Substitutions in a minibinder against a Maricaulis DUF4410 domain-containing protein

The target, a DUF4410 domain-containing protein from Maricaulis (possibly one domain of it): MLRTMTAILALGTLSTPSLADQPVAIGEIAYGPELVEHAEDFGERELDRLAGYLRDALERELADQLGDGGRVLNATILDAQPNRPTMEQMSGARALHHSSVSIGGADVEAQLVSADGEILETYSYGWRSWNIRDVVGHAQWTDARRTFSRFADQVSDSLDERANTGS

The starting design, a 75-residue minibinder: GKEELKEAVREYIEKMPLGDAAREAYKMFSARGYSVNEALDIIDDAIEEQKDPAIEIEWAMLEDLLDDEFDRQAQ

Structure prediction before any mutation:
Amino acid sequence: MLRTMTAILALGTLSTPSLADQPVAIGEIAYGPELVEHAEDFGERELDRLAGYLRDALERELADQLGDGGRVLNATILDAQPNRPTMEQMSGARALHHSSVSIGGADVEAQLVSADGEILETYSYGWRSWNIRDVVGHAQWTDARRTFSRFADQVSDSLDERANTGS
Amino acid sequence: GKEELKEAVREYIEKMPLGDAAREAYKMFSARGYSVNEALDIIDDAIEEQKDPAIEIEWAMLEDLLDDEFDRQAQ
């Protein structure tokens, strides 16, 4: 109990069916215009790779809530920068090679949408490494993948909060 | 668990060319049901444990080759 009689009052609240109990499906990952423009340089195949990273991060973090017929999370990768040159960049510039490093990261947004099409929540997150010394050991998309993981955590926290409040 | 996987990758890097090491790492991670992100996260953790920039760079190159192998096999 039973200070938990107050928590049982909260349990009474939790017994009320709500949109927050509906499953979440992850929609197709979209690409923003800045990302599409940059993909002309870093390579269009990288878009599928980036979308795969984001989808995987979301699927892993939201695993307990995944399902069809309820809410849909529609995410967009607005932009991304690699930490190391992509294959396409290497073929286009003779001064670049595998050991070249740069600040990387991504910008992401999403909308959580009800089965009826109502926007329930919006999310945005952007992150970049700020210290070039830290990126020496980063692979091509390490900073982008870290951004996606942090974004997935943000969404998961939001869904937990909504479940706790019945939203 | 994960420490044993990192040690296996270290042995691959020491014993063979980096491309071959990436293919062996792919076989090891894939056989255990790891996704590409899970495998790359393990390599990232190993890189953060390194104190020598040259070793960090070598492992980052392996990570990119491993990522490419996951992508190639998914095609």
């Amino acid at each position: 109990m039973l200070r938990t009689m107050t928590a049982i009052l909260a349990l009474g609240t939790l017994s009320t069916p709500s949109l927050a109990d509906q499953p979440v499906a992850i929609g197709e990952i979209a690409y923003g215009p800045e990302l599409v423009e940059h993909a002309e340089d870093f390579g269009e195949r990288e878009l599928d790779r980036l979308a795969g990273y984001l989808r995987d991060a979301l699927e892993r973090e939201l695993a307990d809530q995944l399902g069809d017929g309820g809410r849909v999370l529609n995410a967009t990768i607005l932009d991304a920068q690699p930490n190391r040159p992509t294959m396409e960049q290497m073929s286009g510039a003779r001064a670049l090679h595998h050991s070249s490093v740069s600040i990387g990261g991504a910008d992401v947004e999403a909308q959580l949408v009800s089965a009826d099409g109502e926007i329930l929540e919006t999310y945005s997150y952007g992150w970049r490494s700020w210290n070039i010394r830290d990126v020496v050991g980063h692979a091509q998309w390490t900073d982008a993948r870290r951004t996606f993981s942090r974004f997935a955590d943000q969404v998961s926290d939001s869904l937990d909060e909504r479940a706790n409040t019945g939203s | 668990g994960k420490e044993e996987l990192k040690e296996a990758v270290r042995e691959y890097i020491e014993k063979m060319p980096l491309g071959d090491a990436a293919r062996e790492a792919y076989k090891m991670f894939s056989a255990r049901g790891y996704s590409v992100n899970e495998a790359l996260d393990i390599i990232d953790d190993a890189i953060e444990e390194q104190k020598d920039p040259a070793i960090e760079i070598e492992w980052a190159m392996l990570e990119d080759l491993l990522d490419d192998e996951f992508d190639r096999q998914a095609q």

The site is rich in arginine. Target helices contribute R45, D48, R49, Y53, D56, A57 and R60, along with V136, G137, T142, R145 and R146, while loops supply R84, H98, H138, A139 and Q140. The binder meets this surface with its third helix, including N37, L40, D41 and D44, and its fourth, including A60, E63, D64, D67, D68 and D71.

Nothing here has been measured in a lab: the structures and the effects of the substitutions are all computed. Each variant is built from, and compared with, the best design so far, which I call the baseline. Substitutions are always in the binder.

Variant 1. With A to Y at position 60, the design comes out far behind in the prediction. The alanine sits on the fourth helix and rests against target G137, whereas the tyrosine version cannot be placed on the target with confidence. Glycine has no side chain, so whatever faces it lies close to the target's backbone, and an aromatic ring probably needs more room than that allows. The starting design remains the baseline.

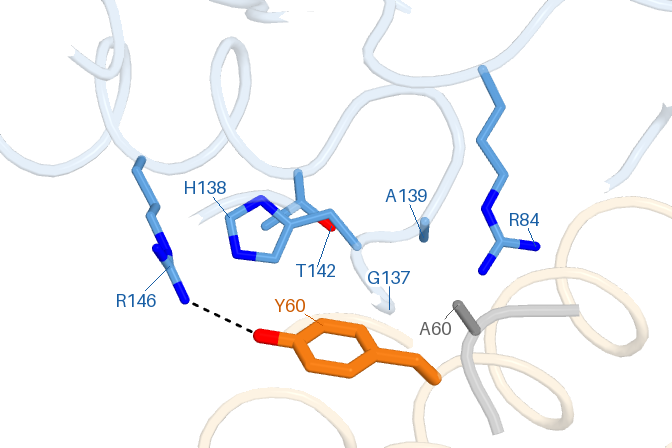
A to Y at binder position 60 near target G137, H138 and A139, with the old side chain in gray, the new one in orange and target residues in blue. Dashes in these pictures mark polar contacts in a single prediction; the text follows the consensus of the predictions, so the two can differ.

Variant 2. L to E at position 40, together with D to E at position 41, is predicted to impair binding severely. In the baseline, these third-helix neighbors share target R145: L40 lies against it, and D41 forms salt bridges with both it and target R60. No reliable bound arrangement emerges for the variant. Extra negative charge may look attractive beside arginines, but this pair removes a hydrophobic surface and lengthens an acid that already reaches its partners. Either could be responsible, and neither is kept.

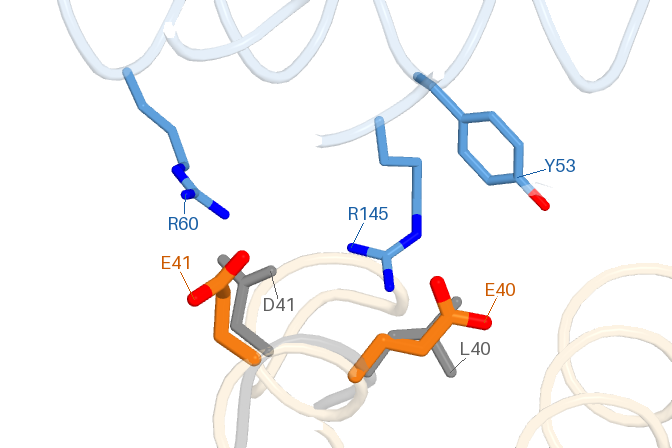
L to E at position 40 and D to E at position 41, overlaid on the baseline's pose, with target Y53, R60 and R145.

Variant 3. After E to W at position 38, predicted affinity decreases sharply. E38, on the third helix, only grazes target R60, yet the tryptophan leaves the model unsure where the binder sits. So light a contact does not explain so large an effect. Losing a negative charge near the arginine may matter, as may the bulk of the indole ring. The glutamate stays.

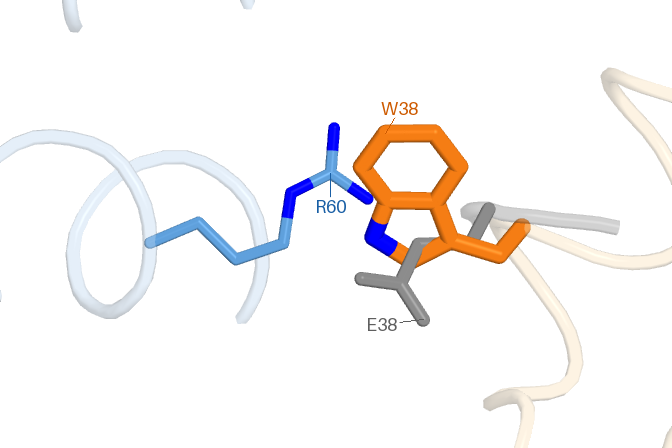
E to W at position 38, superimposed on the baseline's pose, beside target R60.

Variant 4. Combining E to Q at position 56 with D to E at position 68 is expected to enhance affinity. Both are on the fourth helix. Position 56 just brushes target V136 and G137 before and after. At 68, the aspartate pairs with target R49, while the longer glutamate bridges both R45 and R49 and lies against M87, though it also approaches the like charge of target E46. Meanwhile binder D67 stops packing against R49, and binder D71 gives up its salt bridge to that arginine. The extra reach at 68 is a plausible source of the gain, but neither substitution is tested alone. Both enter the baseline.

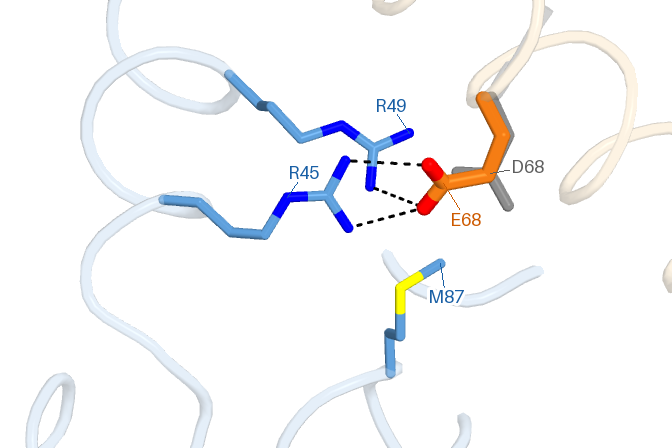
D to E at position 68, with target R45, R49 and M87.

Variant 5. A to V at position 60 leaves predicted affinity about the same. In the current baseline, the alanine makes only glancing contact with target R84, G137, H138 and A139. Valine sits properly against R84, G137 and A139, so a small branched side chain appears to fit where tyrosine does not. Elsewhere, binder V36 picks up target Y53 and binder D64 gains a hydrogen bond to target H98, but binder I57 loses its contact with target V136. These changes may offset one another, and the baseline keeps its alanine.

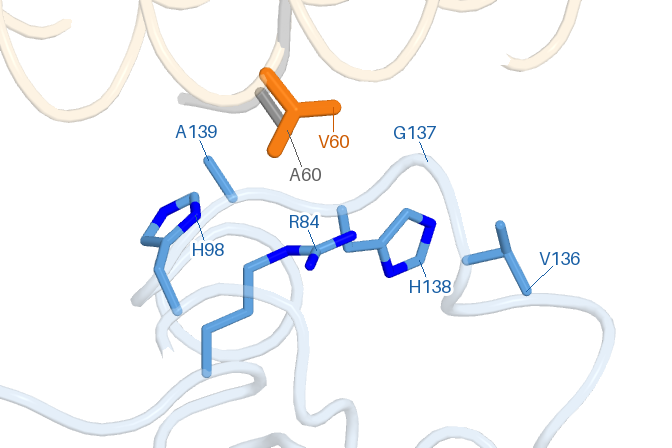
A to V at position 60, among target R84, H98, V136, G137, H138 and A139.

Variant 6. The pair D to L at position 44 and D to Y at position 67 is predicted to bind far more weakly. D44, on the third helix, normally forms a salt bridge with target R145. D67, on the fourth, forms one with target R49, and also hydrogen-bonds to and lies against target Y53. The variant has no dependable docked position. Neither leucine nor tyrosine can pair by charge with arginine, so the binder probably loses an anchor on each helix, although their shares cannot be separated. Both aspartates stay.

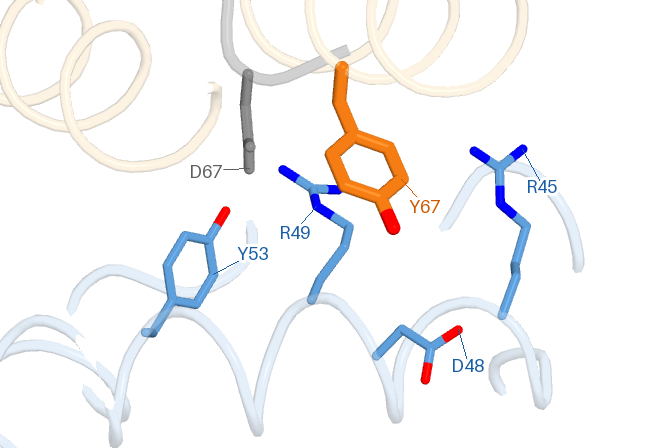
D to Y at position 67, with target R45, D48, R49 and Y53.

Variant 7. D to Q at position 44 with D to W at position 67 is expected to reduce affinity greatly. The same links to target R145, R49 and Y53 are at stake, and again the model finds no convincing complex. Glutamine can hydrogen-bond and tryptophan can stack on arginine, but together they evidently fail to stand in for the compact, charged aspartates. At least one of these positions seems to need its acid, or cannot take a larger residue. The baseline is unchanged.

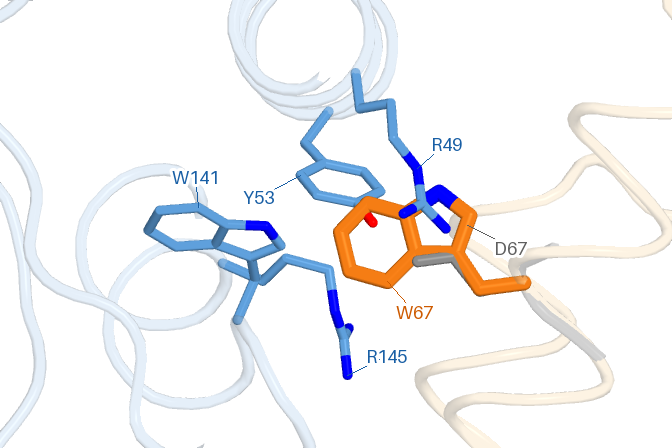
D to W at position 67, laid over the baseline's pose, with target R49, Y53, W141 and R145.

Variant 8. Making A to K at position 60 and E to Q at position 68 puts the design far behind in the prediction, and the binder's placement becomes uncertain. Lysine brings a long, positive side chain to the spot where alanine skims target R84 and the G137 to A139 stretch. Glutamine keeps the length of E68 but lacks the charge behind its salt bridges to target R45 and R49. Both make the binder more positive against an arginine-rich surface, so either could do harm. Neither is carried forward.

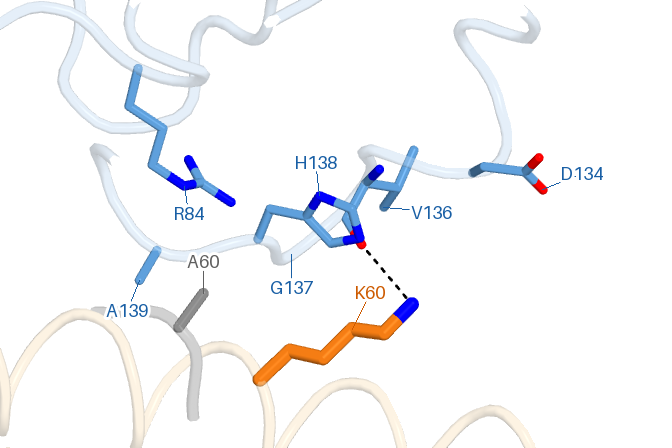
A to K at position 60, with target R84, D134, V136, G137, H138 and A139.

Variant 9. For D to E at position 64, the predicted affinity decreases steeply. D64, on the fourth helix, lies against target A139 and Q140 and hydrogen-bonds to the backbone of Q140. Glutamate retains all of this and adds a salt bridge to target R84, so the contacts do not account for the result. Perhaps the extra methylene is awkward to fit against the loop. A new salt bridge in a model is no guarantee of a better design, and D64 stays.

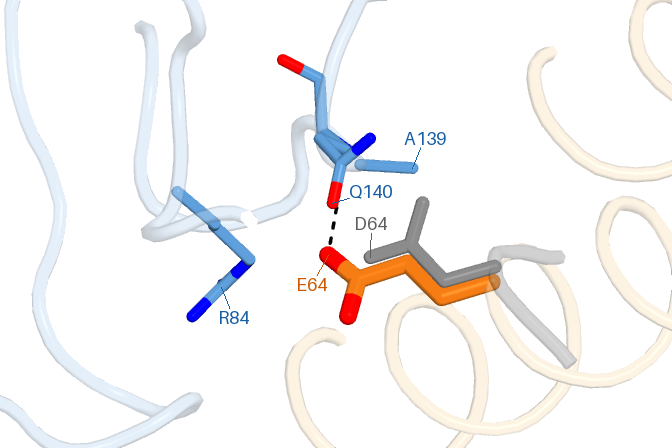
D to E at position 64, with target R84, A139 and Q140.

Variant 10. E to M at position 63 is predicted to impair binding. This fourth-helix glutamate both rests on target A139 and forms a salt bridge with target R145. Methionine preserves the first contact and loses the second. Binder D44 gains a salt bridge to target R146, and binder D64 now packs against and hydrogen-bonds to target H98, but these do not make up the difference. That suggests the charge at 63 matters as well as the shape, and the baseline retains E63.

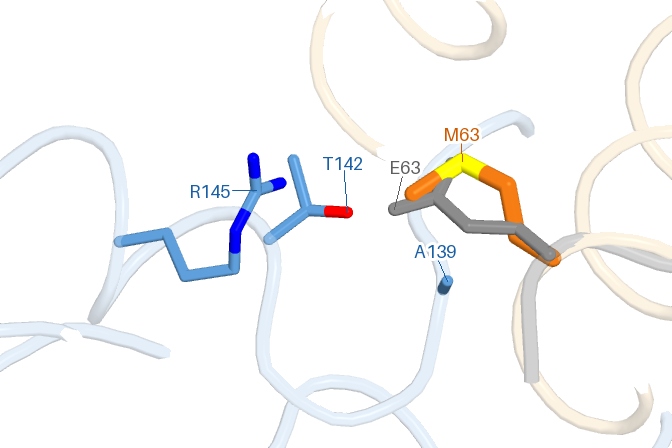
E to M at position 63, with target A139, T142 and R145.

Variant 11. With S to N at position 35 and E to K at position 38, the design is predicted to bind much more weakly. S35, in the loop before the third helix, hydrogen-bonds to target D56, which the asparagine hardly reaches. E38 lies against target R60 in this baseline, whereas lysine finds no lasting partner, as might be expected of a positive charge near arginine. Binder I57 gains a contact with target S99, to little apparent benefit. The loss could come from either substitution, and both are dropped.

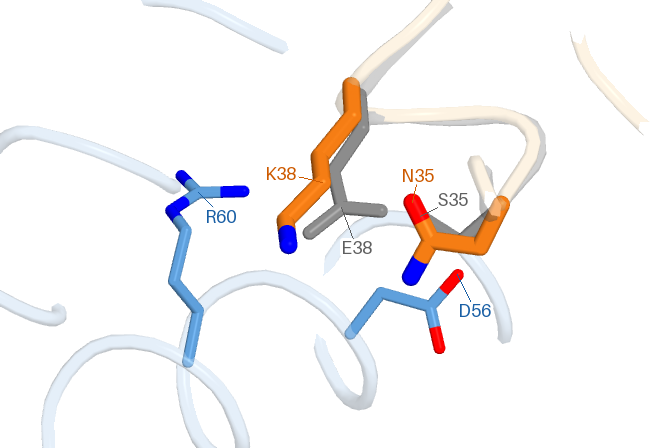
S to N at position 35 and E to K at position 38, with target D56 and R60.

Variant 12. D to L at position 71 comes out roughly level in the prediction. D71, near the end of the fourth helix, forms a salt bridge with target R45, while leucine makes only marginal contact with R45 and R49. Binder D67 resumes packing against R49, and binder E68 is no longer close to target E46. This salt bridge seems dispensable, possibly because E68 already pairs with the same arginine. With no clear gain, the baseline stays as it is.

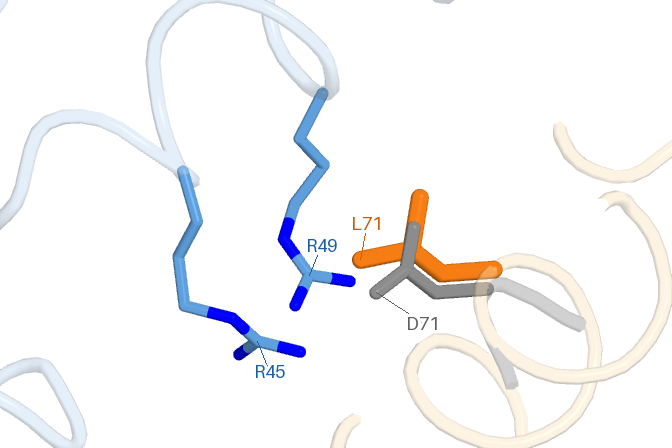
D to L at position 71, with target R45 and R49.

Variant 13. L to S at position 40, on its own, is expected to reduce affinity drastically. The leucine lies against target R145, and with serine the model cannot settle on a bound position. Arginine has a hydrocarbon stretch and a flat face that a leucine can cover, and a short polar side chain probably leaves a gap there. L40 is retained.

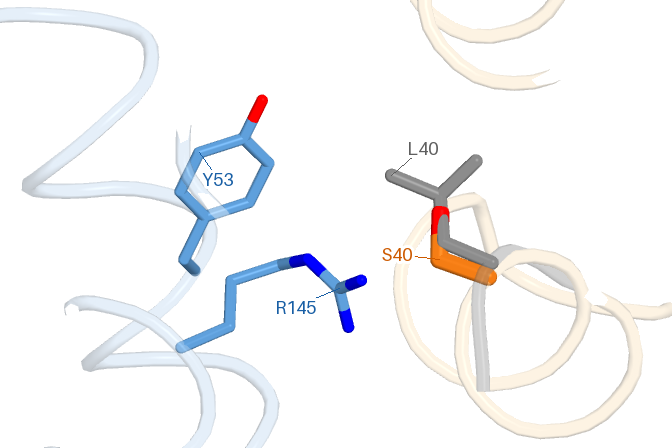
L to S at position 40, placed on the baseline's pose, with target Y53 and R145.

Variant 14. On changing D to F at position 71, predicted affinity increases. The salt bridge to target R45 gives way to a ring that packs against R45, D48 and R49. Binder V36 gains contact with target Y53, binder D67 packs against R49, and binder E68 is no longer near target E46. The last two shifts also occur with leucine, which brings no gain, so the broader contact of the ring is the likelier explanation. Flat aromatic faces suit arginine side chains. F71 joins the baseline.

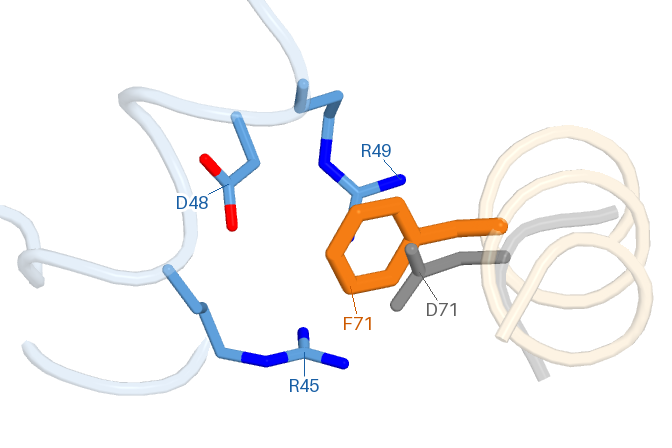
D to F at position 71, with target R45, D48 and R49.

Variant 15. L to Q at position 40 comes out behind in the prediction. Glutamine still lies against target R145, but other contacts slip: binder V36 and D67 stop packing against target Y53, and binder E38 against target R60. The penalty is milder than for serine, although the baselines differ. Taken together, the variants at 40 suggest that length preserves part of the fit, while a hydrophobic side chain helps seat the surrounding interface. Leucine stays.

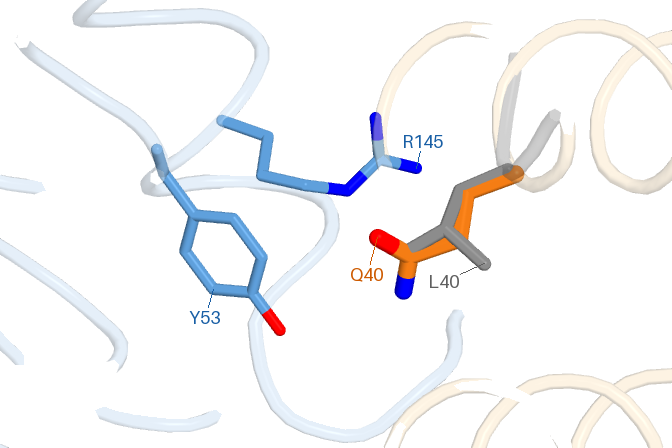
L to Q at position 40, with target Y53 and R145.

Variant 16. A to V at position 60, now alongside F71, is predicted to improve binding. As before, valine turns the alanine's light touches into packing against target R84, G137 and A139, and binder D64 gains a hydrogen bond to target H98. Binder D67 stops packing against target R49. Filling a shallow space probably helps, though the contacts do not fully explain why the same substitution is neutral in variant 5. The only sequence difference is at 71, so the benefit appears to depend on the background. V60 is carried forward.

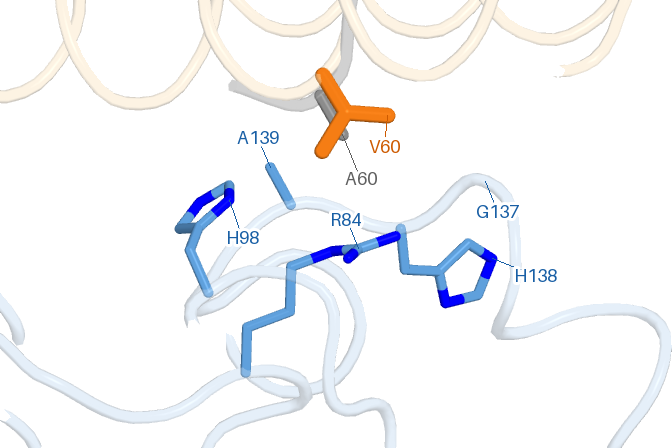
A to V at position 60, with target R84, H98, G137, H138 and A139.

Variant 17. D to E at position 41 plus F to R at position 71 is predicted to bind far more weakly. D41 has a salt bridge with target R145, but the longer glutamate holds no steady contact. At 71, arginine still lies against target R49, yet it loses the ring's packing on R45 and D48 and brings positive charge close to R45 and R49. The interface also shifts: binder V36 moves from target Y53 to D56, binder N37 packs against Y53, binder E38 pairs with target R60, and binder V60 loses target G137 and A139. Charge repulsion and the missing salt bridge are both plausible causes. Neither substitution is kept.

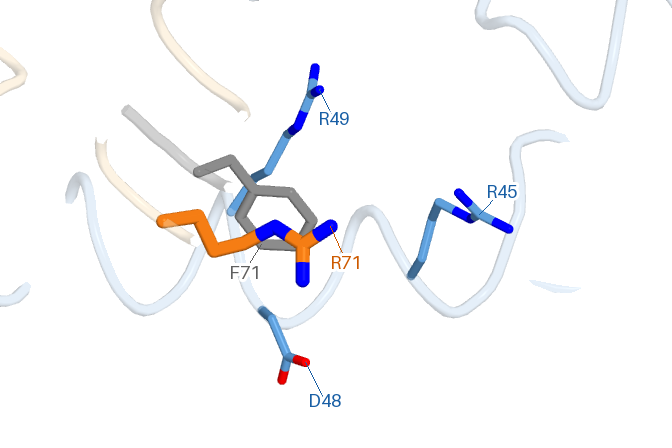
F to R at position 71, with target R45, D48 and R49.

The best design overall is variant 16: GKEELKEAVREYIEKMPLGDAAREAYKMFSARGYSVNEALDIIDDAIEEQKDPAIQIEWVMLEDLLDEEFFRQAQ

It carries E to Q at position 56, A to V at position 60, D to E at position 68 and D to F at position 71, all on the fourth helix. It comes out far ahead of the starting design in the prediction, and its interface is modelled with confidence.

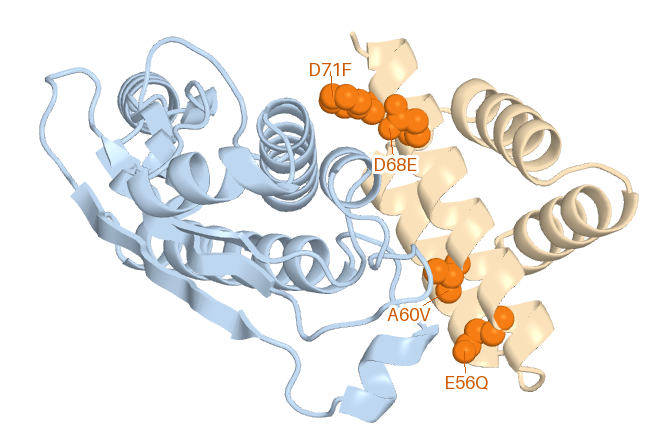
The whole final complex, with the target in pale blue, the binder in pale orange and the side chains that differ from the start as orange spheres.

So what does this target want? The predictions favor a binder that meets its arginines with both acids and nonpolar surface. Around target R145, that means a hydrophobic L40 and the carboxylates of binder D41, D44 and E63. At target R45 and R49, it means binder D67 and E68 for charge pairing, with an aromatic F71 for packing. The evidence for D41, D44, D67 and E68 comes from paired substitutions, so their individual importance is less certain.

Against the target's G137 to Q140 stretch, the predictions favor compact side chains: valine at binder position 60, at least alongside F71, and aspartate at 64. Binder I47 also rests on target G137, though it is never varied. At the start of the third helix, the modelled interface has binder S35 and N37 hydrogen-bonding to target D56, binder V36 against target Y53, and binder E38 against target R60.

The predictions argue against large side chains at binder positions 38 and 60, polar replacements for L40, and removing the charge at 63. Every variant that adds a lysine or arginine also fares badly, though always with a second substitution present. Finally, aspartate and glutamate should not be treated as interchangeable: the longer acid is part of a predicted gain at 68, appears only in much poorer variants at 41, and is enough by itself to cause a large predicted loss at 64.